# Tuning a nanobody against the KH-like domain of Der

Der is a bacterial GTPase involved in ribosome assembly. The target here was its KH-like domain from *Allorhizobium ampelinum*, and the site was a largely helical surface mixing aromatic, polar and charged side chains.

Target sequence: KRISTAKLNRWLDSVQTQHPPPAVSGRRLKLKYMTQVKARPPAFMISCTRPDSVPESYIRYLTNGLRADFNMPGVPIRIHLKASE

Starting nanobody: QVQLVESGGGVVQPGRSLRLSCAASGSSFRIISQGWYRQAPGKQRELVASIFVGNKFENYADSVKGRFTISRDNSKNTMYLQMNSLKPEDTAVYYCYAFFSSDYPQYFDDVKPYWGQGTQVTVSS

Co-folded model of the target and the binder:
């Protein structure tokens, strides 16, 4: 039901390596850290360099990956972005 | 245009092993992540294992941890599931899935899994 922080961060590193977020205004976006903050419904917090610049389409990509890779088909998932530091 | 073909299923006695293969073929594509689901009669489809291409992130269902191993041969574009110490509870149709990247960067929204047709695994004494 709850995914460990260690698994989430290995997953997050993998998704960014294979399918990095697009650069916005010539600057790269970096998703730095992830944790699960709720189990029902699943909600995740991601620390990143510029949360307001992460495209909605990239959030949908992350959501689709979480559903497939962690067995949450058809589950509403929330991803909250937070500025790092 | 992209096809996933499972093979290696069969009927085995408890305690034995099987190795499933999932070969990906079709037009230009780059696999992002892959995995296996299974569905027993009357049950919901459930994740067995998943793997990301390139950095060997692997995730397993608790029920198969220590018994099953997911792997990939990037040169053959083929994913494997080594299933050891099989139990009757492992009886199911096993489906592979894959996420593919096609034309970056315009299609983040369109990344969704493709599924194979499934291969039957039956473990009975």
């Amino acid at each position: 039901k709850r995914i460990s922080t260690a698994k989430l961060n290995r997953w997050l590193d993998s998704v960014q390596t294979q399918h990095p977020p697009p650069a916005v205004s010539g600057r790269r976006l970096k998703l730095k850290y992830m944790t699960q903050v709720k189990a029902r419904p699943p909600a995740f917090m991601i620390s990143c360099t510029r949360p307001d610049s992460v495209p909605e389409s990239y959030i949908r990509y992350l959501t689709n990956g979480l559903r497939a890779d962690f067995n949450m088909p058809g589950v509403p998932i929330r991803i909250h972005l937070k500025a790092s530091e | 245009q992209v096809q996933l073909v499972e093979s290696g299923g069969g009927v085995v006695q408890p305690g034995r092993s099987l190795r499933l293969s999932c070969a990906a073929s079709g037009s230009s594509f780059r696999i992002i992540s892959q995995g296996w689901y299974r569905q027993a009669p009357g049950k919901q489809r459930e994740l067995v294992a998943s793997i990301f291409v390139g950095n060997k992130f692997e995730n397993y269902a608790d029920s198969v941890k220590g018994r099953f191993t997911i792997s990939r041969d990037n040169s053959k574009n083929t994913m494997y599931l080594q299933m050891n110490s099989l139990k009757p509870e492992d009886t199911a149709v096993y489906y592979c899935y894959a996420f593919f990247s096609s034309d970056y960067p315009q299609y983040f929204d369109d990344v969704k899994p493709y599924w194979g047709q499934g291969t039957q695994v039956t473990v009975s004494s």

All structures and changes in binding described here were computed, not measured. Each trial made swaps in the parent, meaning the best design so far. Residues are numbered sequentially along each chain, not by an antibody scheme.

## Trial 1: Ser33 to Tyr, Val53 to Ile

Predicted binding after swapping Ser33 to Tyr and Val53 to Ile was far weaker. Ser33 in CDR1 had grazed target Asp69, while the backbone of Val53 in CDR2 hydrogen-bonded to target Gln18. The variant had no reliable pose, perhaps because the larger side chains crowded the interface.

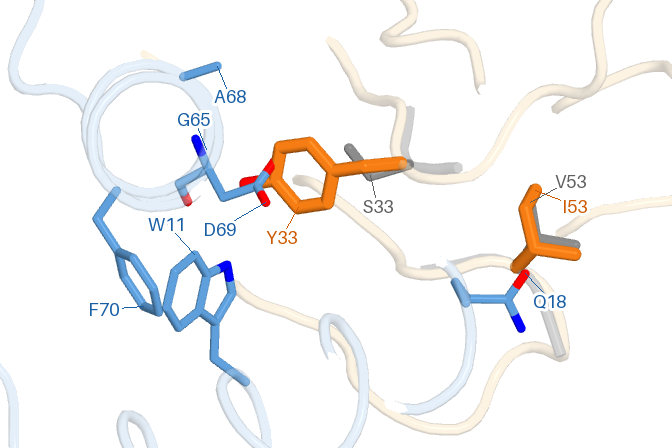
Ser33 to Tyr and Val53 to Ile overlaid on the parent's pose near target Gln18 and Asp69, with old side chains gray, new ones orange and target residues blue. Here and below, any dashes link polar atoms that lie close in one sampled model; the text goes by what most predictions agree on, which may be fewer bonds.

## Trial 2: Tyr104 to His

With Tyr104 swapped to His, binding was predicted to stay about the same, and the parent was kept. Neither ring at this CDR3 position made a lasting contact with the target.

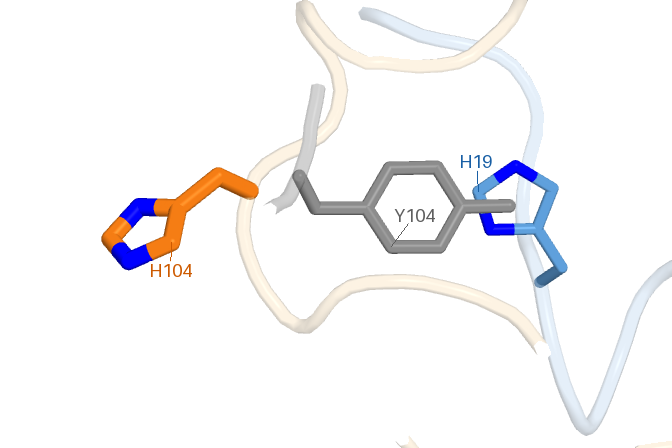
Tyr104 to His, with target His19.

## Trial 3: Arg30 to Leu, Asp109 to Glu

Against the parent, Arg30 to Leu with Asp109 to Glu improved predicted binding, and both were carried forward. In CDR1, a hydrogen bond to the backbone of target Gln18 gave way to leucine packing against that residue. In CDR3, Asp109 had rested on target Ser57 and Arg60, whereas glutamate only brushed Ser57. Either swap could have supplied the gain.

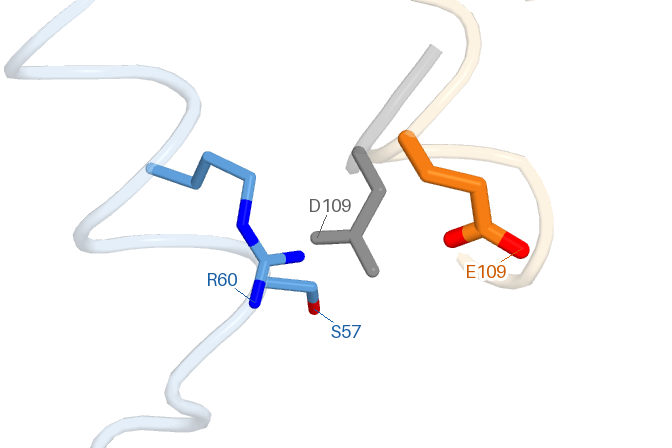
Asp109 to Glu, with target Ser57 and Arg60.

## Trial 4: Ile32 to Thr, Phe99 to Asp

Swapping Ile32 to Thr and Phe99 to Asp was predicted to be very detrimental to binding. Ile32 had nestled against target Val15, Gln18 and Tyr61, and Phe99 in CDR3 had covered target Asn64 and Gly65. No dependable pose emerged, suggesting that this patch needs nonpolar cover.

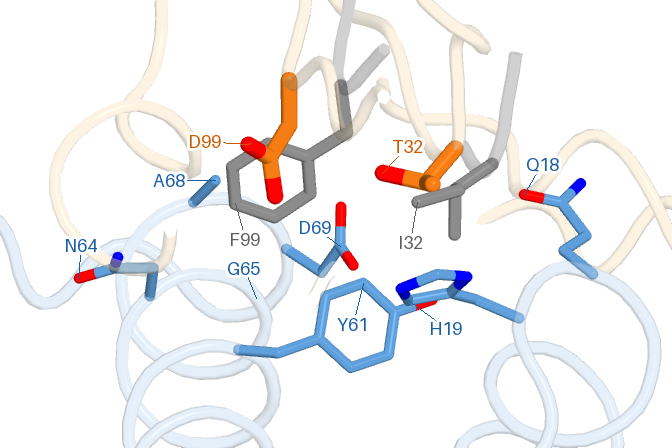
Ile32 to Thr and Phe99 to Asp, with target Gln18, Tyr61, Asn64 and Gly65.

## Trial 5: Tyr97 to His, Phe108 to His

Two CDR3 swaps, Tyr97 to His and Phe108 to His, greatly weakened modelled binding. Tyr97 had leaned on target Ala68 and hydrogen-bonded to Asp69, while Phe108 lay against target His19, Pro22, Ser57 and Tyr58. The variant could not be placed reliably. Smaller, more polar rings may have filled those spaces poorly.

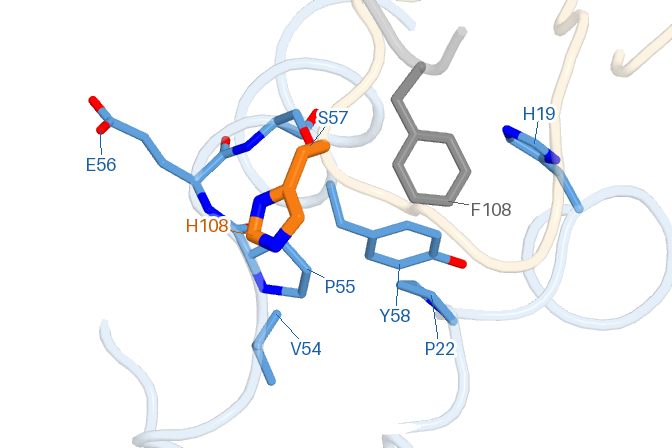
Phe108 to His overlaid on the parent's pose, with target His19, Pro22, Ser57 and Tyr58.

## Trial 6: Gly54 to Ser, Asn55 to Gln

Gly54 to Ser with Asn55 to Gln was likely a large setback. In CDR2, the Gly54 backbone had hydrogen-bonded to target Ser14, and Asn55 to the backbone of target Arg10. No convincing pose remained. Such close contacts may depend on glycine's flexibility or asparagine's shorter reach.

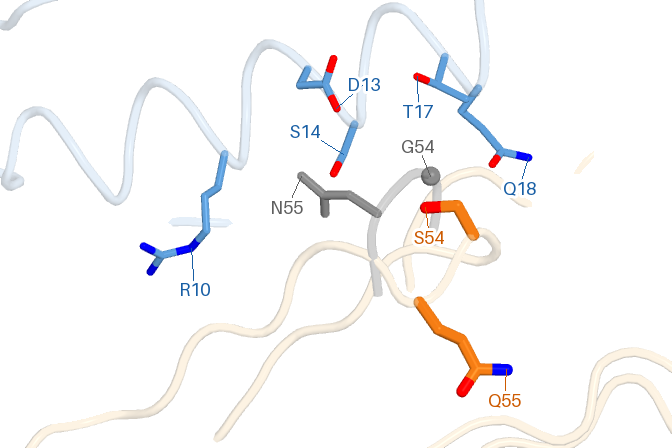
Gly54 to Ser and Asn55 to Gln, with target Arg10, Asp13 and Ser14.

## Trial 7: Ile31 to Thr, Tyr97 to Phe

Computed binding after Ile31 to Thr and Tyr97 to Phe was stronger, making this the new parent. Position 31 kept its backbone hydrogen bond to target Gln18. Phe97 still touched target Ala68 but lacked the hydroxyl that had bonded to Asp69. Elsewhere, the backbone of framework Arg45 gained a hydrogen bond to target Asn71. Contacts at the swapped positions did not explain the improvement.

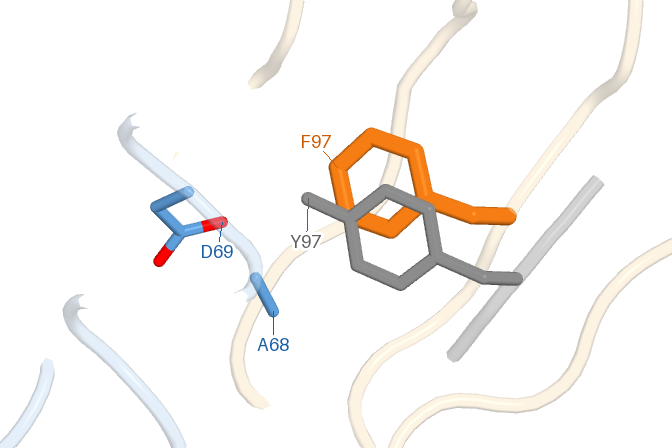
Tyr97 to Phe, with target Ala68 and Asp69.

## Trial 8: Ser50 to Lys, Asn55 to Gly

With Ser50 to Lys and Asn55 to Gly introduced, binding was expected to weaken sharply. Ser50 had only skimmed target Asp69, while Asn55 hydrogen-bonded to target Arg10 and Asp13. The variant lacked a trustworthy pose. Lysine may have been too long despite its complementary charge, and glycine had no amide side chain to offer.

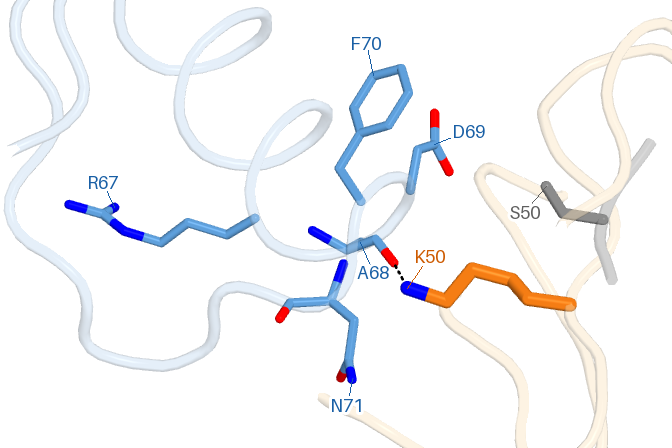
Ser50 to Lys, with target Asp69, Phe70 and Asn71.

## Trial 9: Phe97 to Tyr

Judged against the parent, Phe97 to Tyr improved predicted binding and was kept. The ring stayed on target Ala68, and the restored hydroxyl again bonded to Asp69, a plausible source of the gain. This design differed from trial 3's only by Thr31, so that swap appears to have driven the improvement in trial 7.

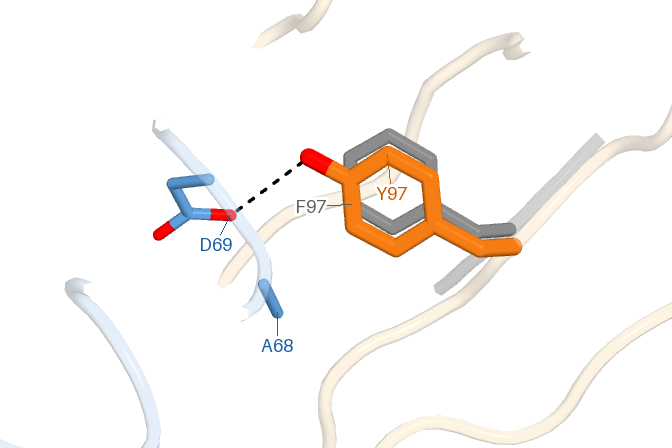
Phe97 to Tyr, with target Ala68 and Asp69.

## Trial 10: Glu58 to Thr, Phe108 to Pro

Glu58 to Thr with Phe108 to Pro was predicted to be neutral for binding, so neither was kept. Binder position 58 had no stable contact either way. Phe108 had touched target Ser57 and Arg60, whereas proline met His19, Tyr58 and Tyr61, apparently a roughly even trade.

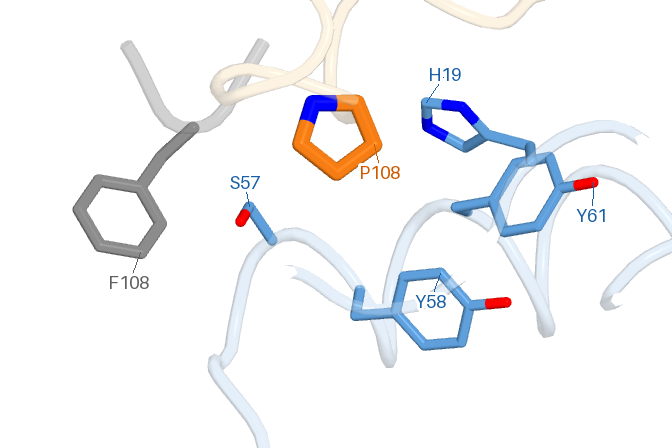
Phe108 to Pro, with the parent overlaid on the new pose near target His19, Tyr58 and Tyr61.

## Trial 11: Phe52 to Leu, Asp103 to Asn

Phe52 to Leu in CDR2 and Asp103 to Asn in CDR3 greatly weakened computed binding. Phe52 had spanned target Trp11 and Asp69, while leucine met Trp11, Ser14 and Val15. Position 103 held no contact before or after. Despite some new contacts, binder Thr31, Tyr37 and Arg45 lost hydrogen bonds, suggesting a wider disturbance.

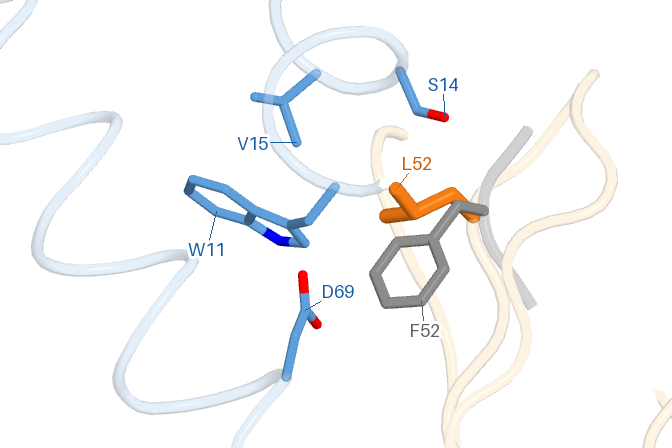
Phe52 to Leu, with target Trp11, Ser14, Val15 and Asp69.

## Trial 12: Phe52 to Leu, Phe108 to Pro

Phe52 to Leu with Phe108 to Pro was likely a major setback. Leucine kept target Trp11 but let go of Asp69, proline found no steady partner, and the same hydrogen bonds disappeared. Since proline had been tolerated in trial 10, leucine was the likelier cause.

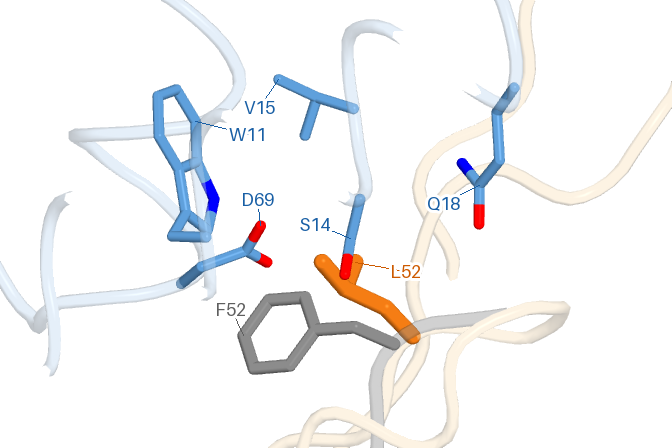
Phe52 to Leu, with target Trp11, Ser14 and Asp69.

## Trial 13: Ser33 to Glu

Predicted binding after Ser33 to Glu was far weaker. Serine had hydrogen-bonded to target Asp69, and glutamate left no credible pose. Repulsion between the acids is plausible, though the tyrosine in trial 1 suggests that size mattered too.

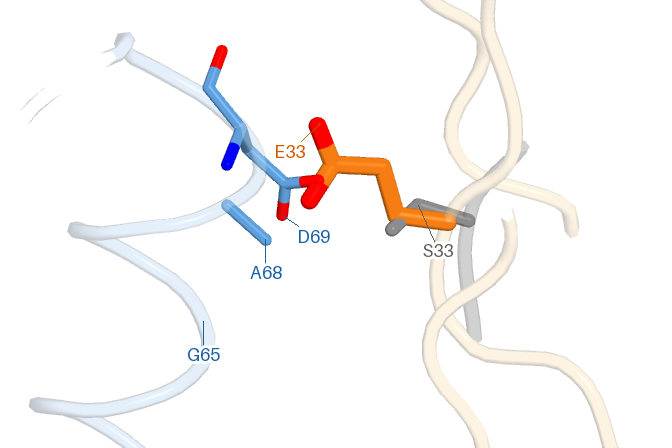
Ser33 to Glu overlaid on the parent's pose, with target Gly65, Ala68 and Asp69.

## Trial 14: Gln106 to Arg, Phe108 to Pro

With Gln106 to Arg and Phe108 to Pro introduced, binding was predicted to improve, and both joined the parent. Proline settled against target Ser57, Tyr58 and Tyr61, where phenylalanine had met Ser57 and Arg60. Neither residue at binder position 106 made a lasting contact. Proline packs well against aromatic rings, but it brought no clear gain in trial 10, so the credit belongs to the pair.

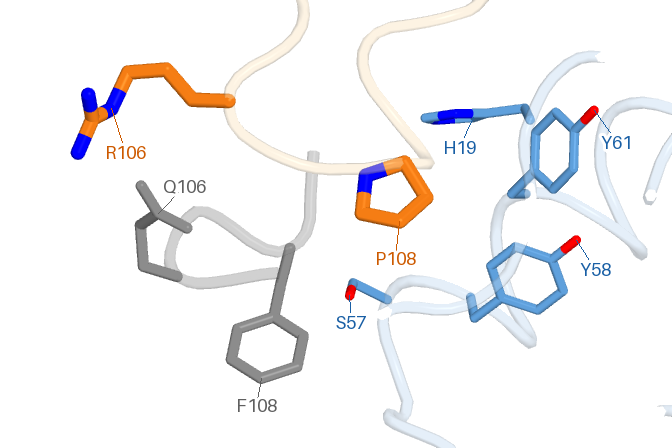
Phe108 to Pro and Gln106 to Arg, with the parent overlaid on the new pose near target Ser57, Tyr58 and Tyr61.

## Trial 15: Phe52 to Leu, Pro105 to Glu

Compared with the parent, Phe52 to Leu plus Pro105 to Glu sharply diminished modelled binding. Glu105 in CDR3 pressed against target His19, which proline had only grazed. However, leucine again lost target Asp69, the pose shifted, and hydrogen bonds to target Gln18 and Asn71 broke.

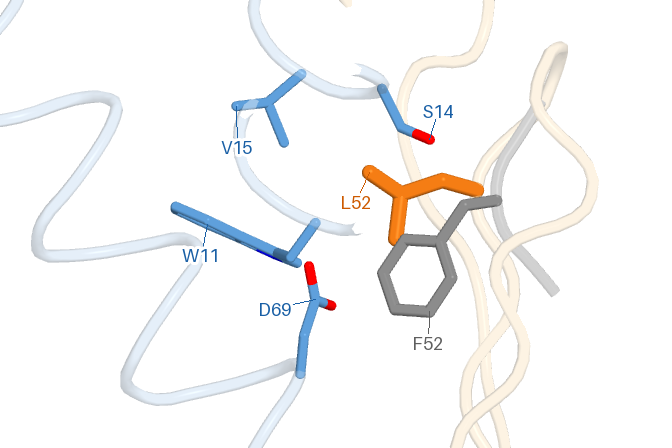
Phe52 to Leu, with target Trp11, Val15 and Asp69.

## Trial 16: Asn55 to Thr, Phe99 to Gln

Asn55 to Thr with Phe99 to Gln was predicted to be highly detrimental to binding. Asn55 had hydrogen-bonded to target Arg10, Asp13 and Ser14, and Phe99 had lain across target Tyr61, Asn64 and Gly65. No clear pose survived. Threonine may not reproduce that network, and glutamine lacks a broad nonpolar face.

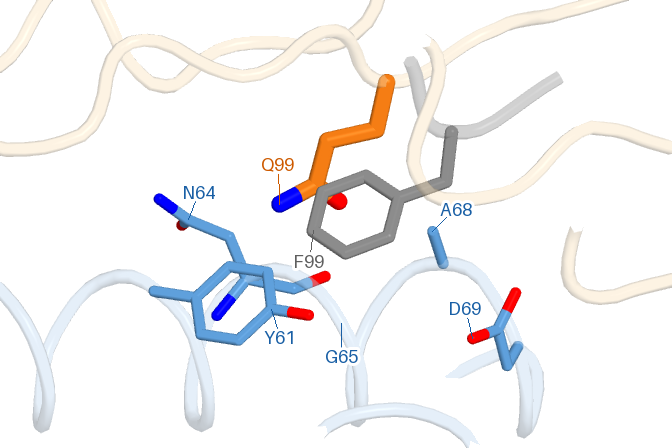
Phe99 to Gln, with target Tyr61, Asn64 and Gly65.

## Trial 17: Phe52 to Leu, Tyr107 to Gly

Phe52 to Leu in CDR2 and Tyr107 to Gly in CDR3 greatly weakened predicted binding. Tyr107 had held no contact, and glycine merely brushed target His19. Leucine once more gave up target Asp69, while binder Thr31 and Tyr37 lost hydrogen bonds. Leucine was never tested alone, but the recurring pattern suggests that the phenylalanine ring helped seat the nanobody.

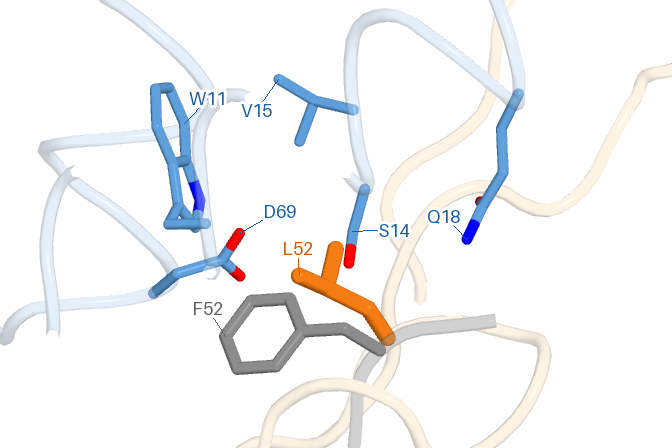
Phe52 to Leu, with target Trp11, Gln18 and Asp69.

## The final design

The best design came from trial 14 and was predicted to bind far better than the start, with a confidently modelled interface. It carried Arg30 to Leu, Ile31 to Thr, Gln106 to Arg, Phe108 to Pro and Asp109 to Glu.

Final sequence: QVQLVESGGGVVQPGRSLRLSCAASGSSFLTISQGWYRQAPGKQRELVASIFVGNKFENYADSVKGRFTISRDNSKNTMYLQMNSLKPEDTAVYYCYAFFSSDYPRYPEDVKPYWGQGTQVTVSS

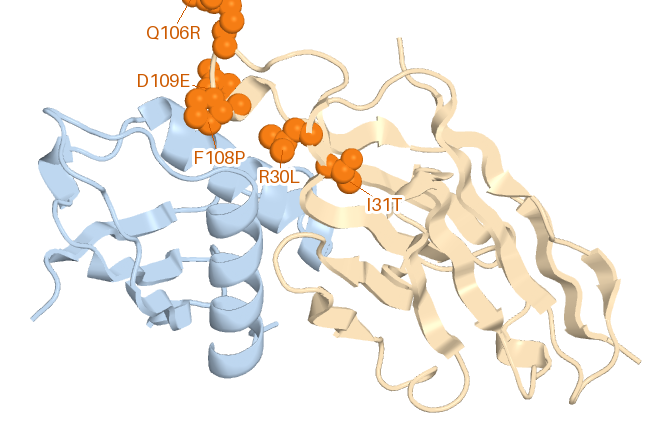
The final complex, with the target pale blue, the binder pale orange and side chains that differ from the start as orange spheres.

## What this target wants

The predictions favor hydroxyl groups around target Asp69: a small serine at binder position 33 and a tyrosine at 97, both supported by single swaps. Paired swaps suggest keeping the binder's nonpolar core, with Phe52 on target Trp11, Ile32 against target Val15 and Tyr61, and Phe99 over target Gly65. They also favor the binder's compact Gly54 and Asn55 for hydrogen bonding along the helix around target Ser14.

Elsewhere in the binder, the predictions favor Thr31, Leu30 with Glu109, and Arg106 with Pro108, though the reasons are less clear. They argue against bulk or negative charge at 33, leucine at 52 and, more tentatively, polar replacements at 32 or 99 and changes at 55.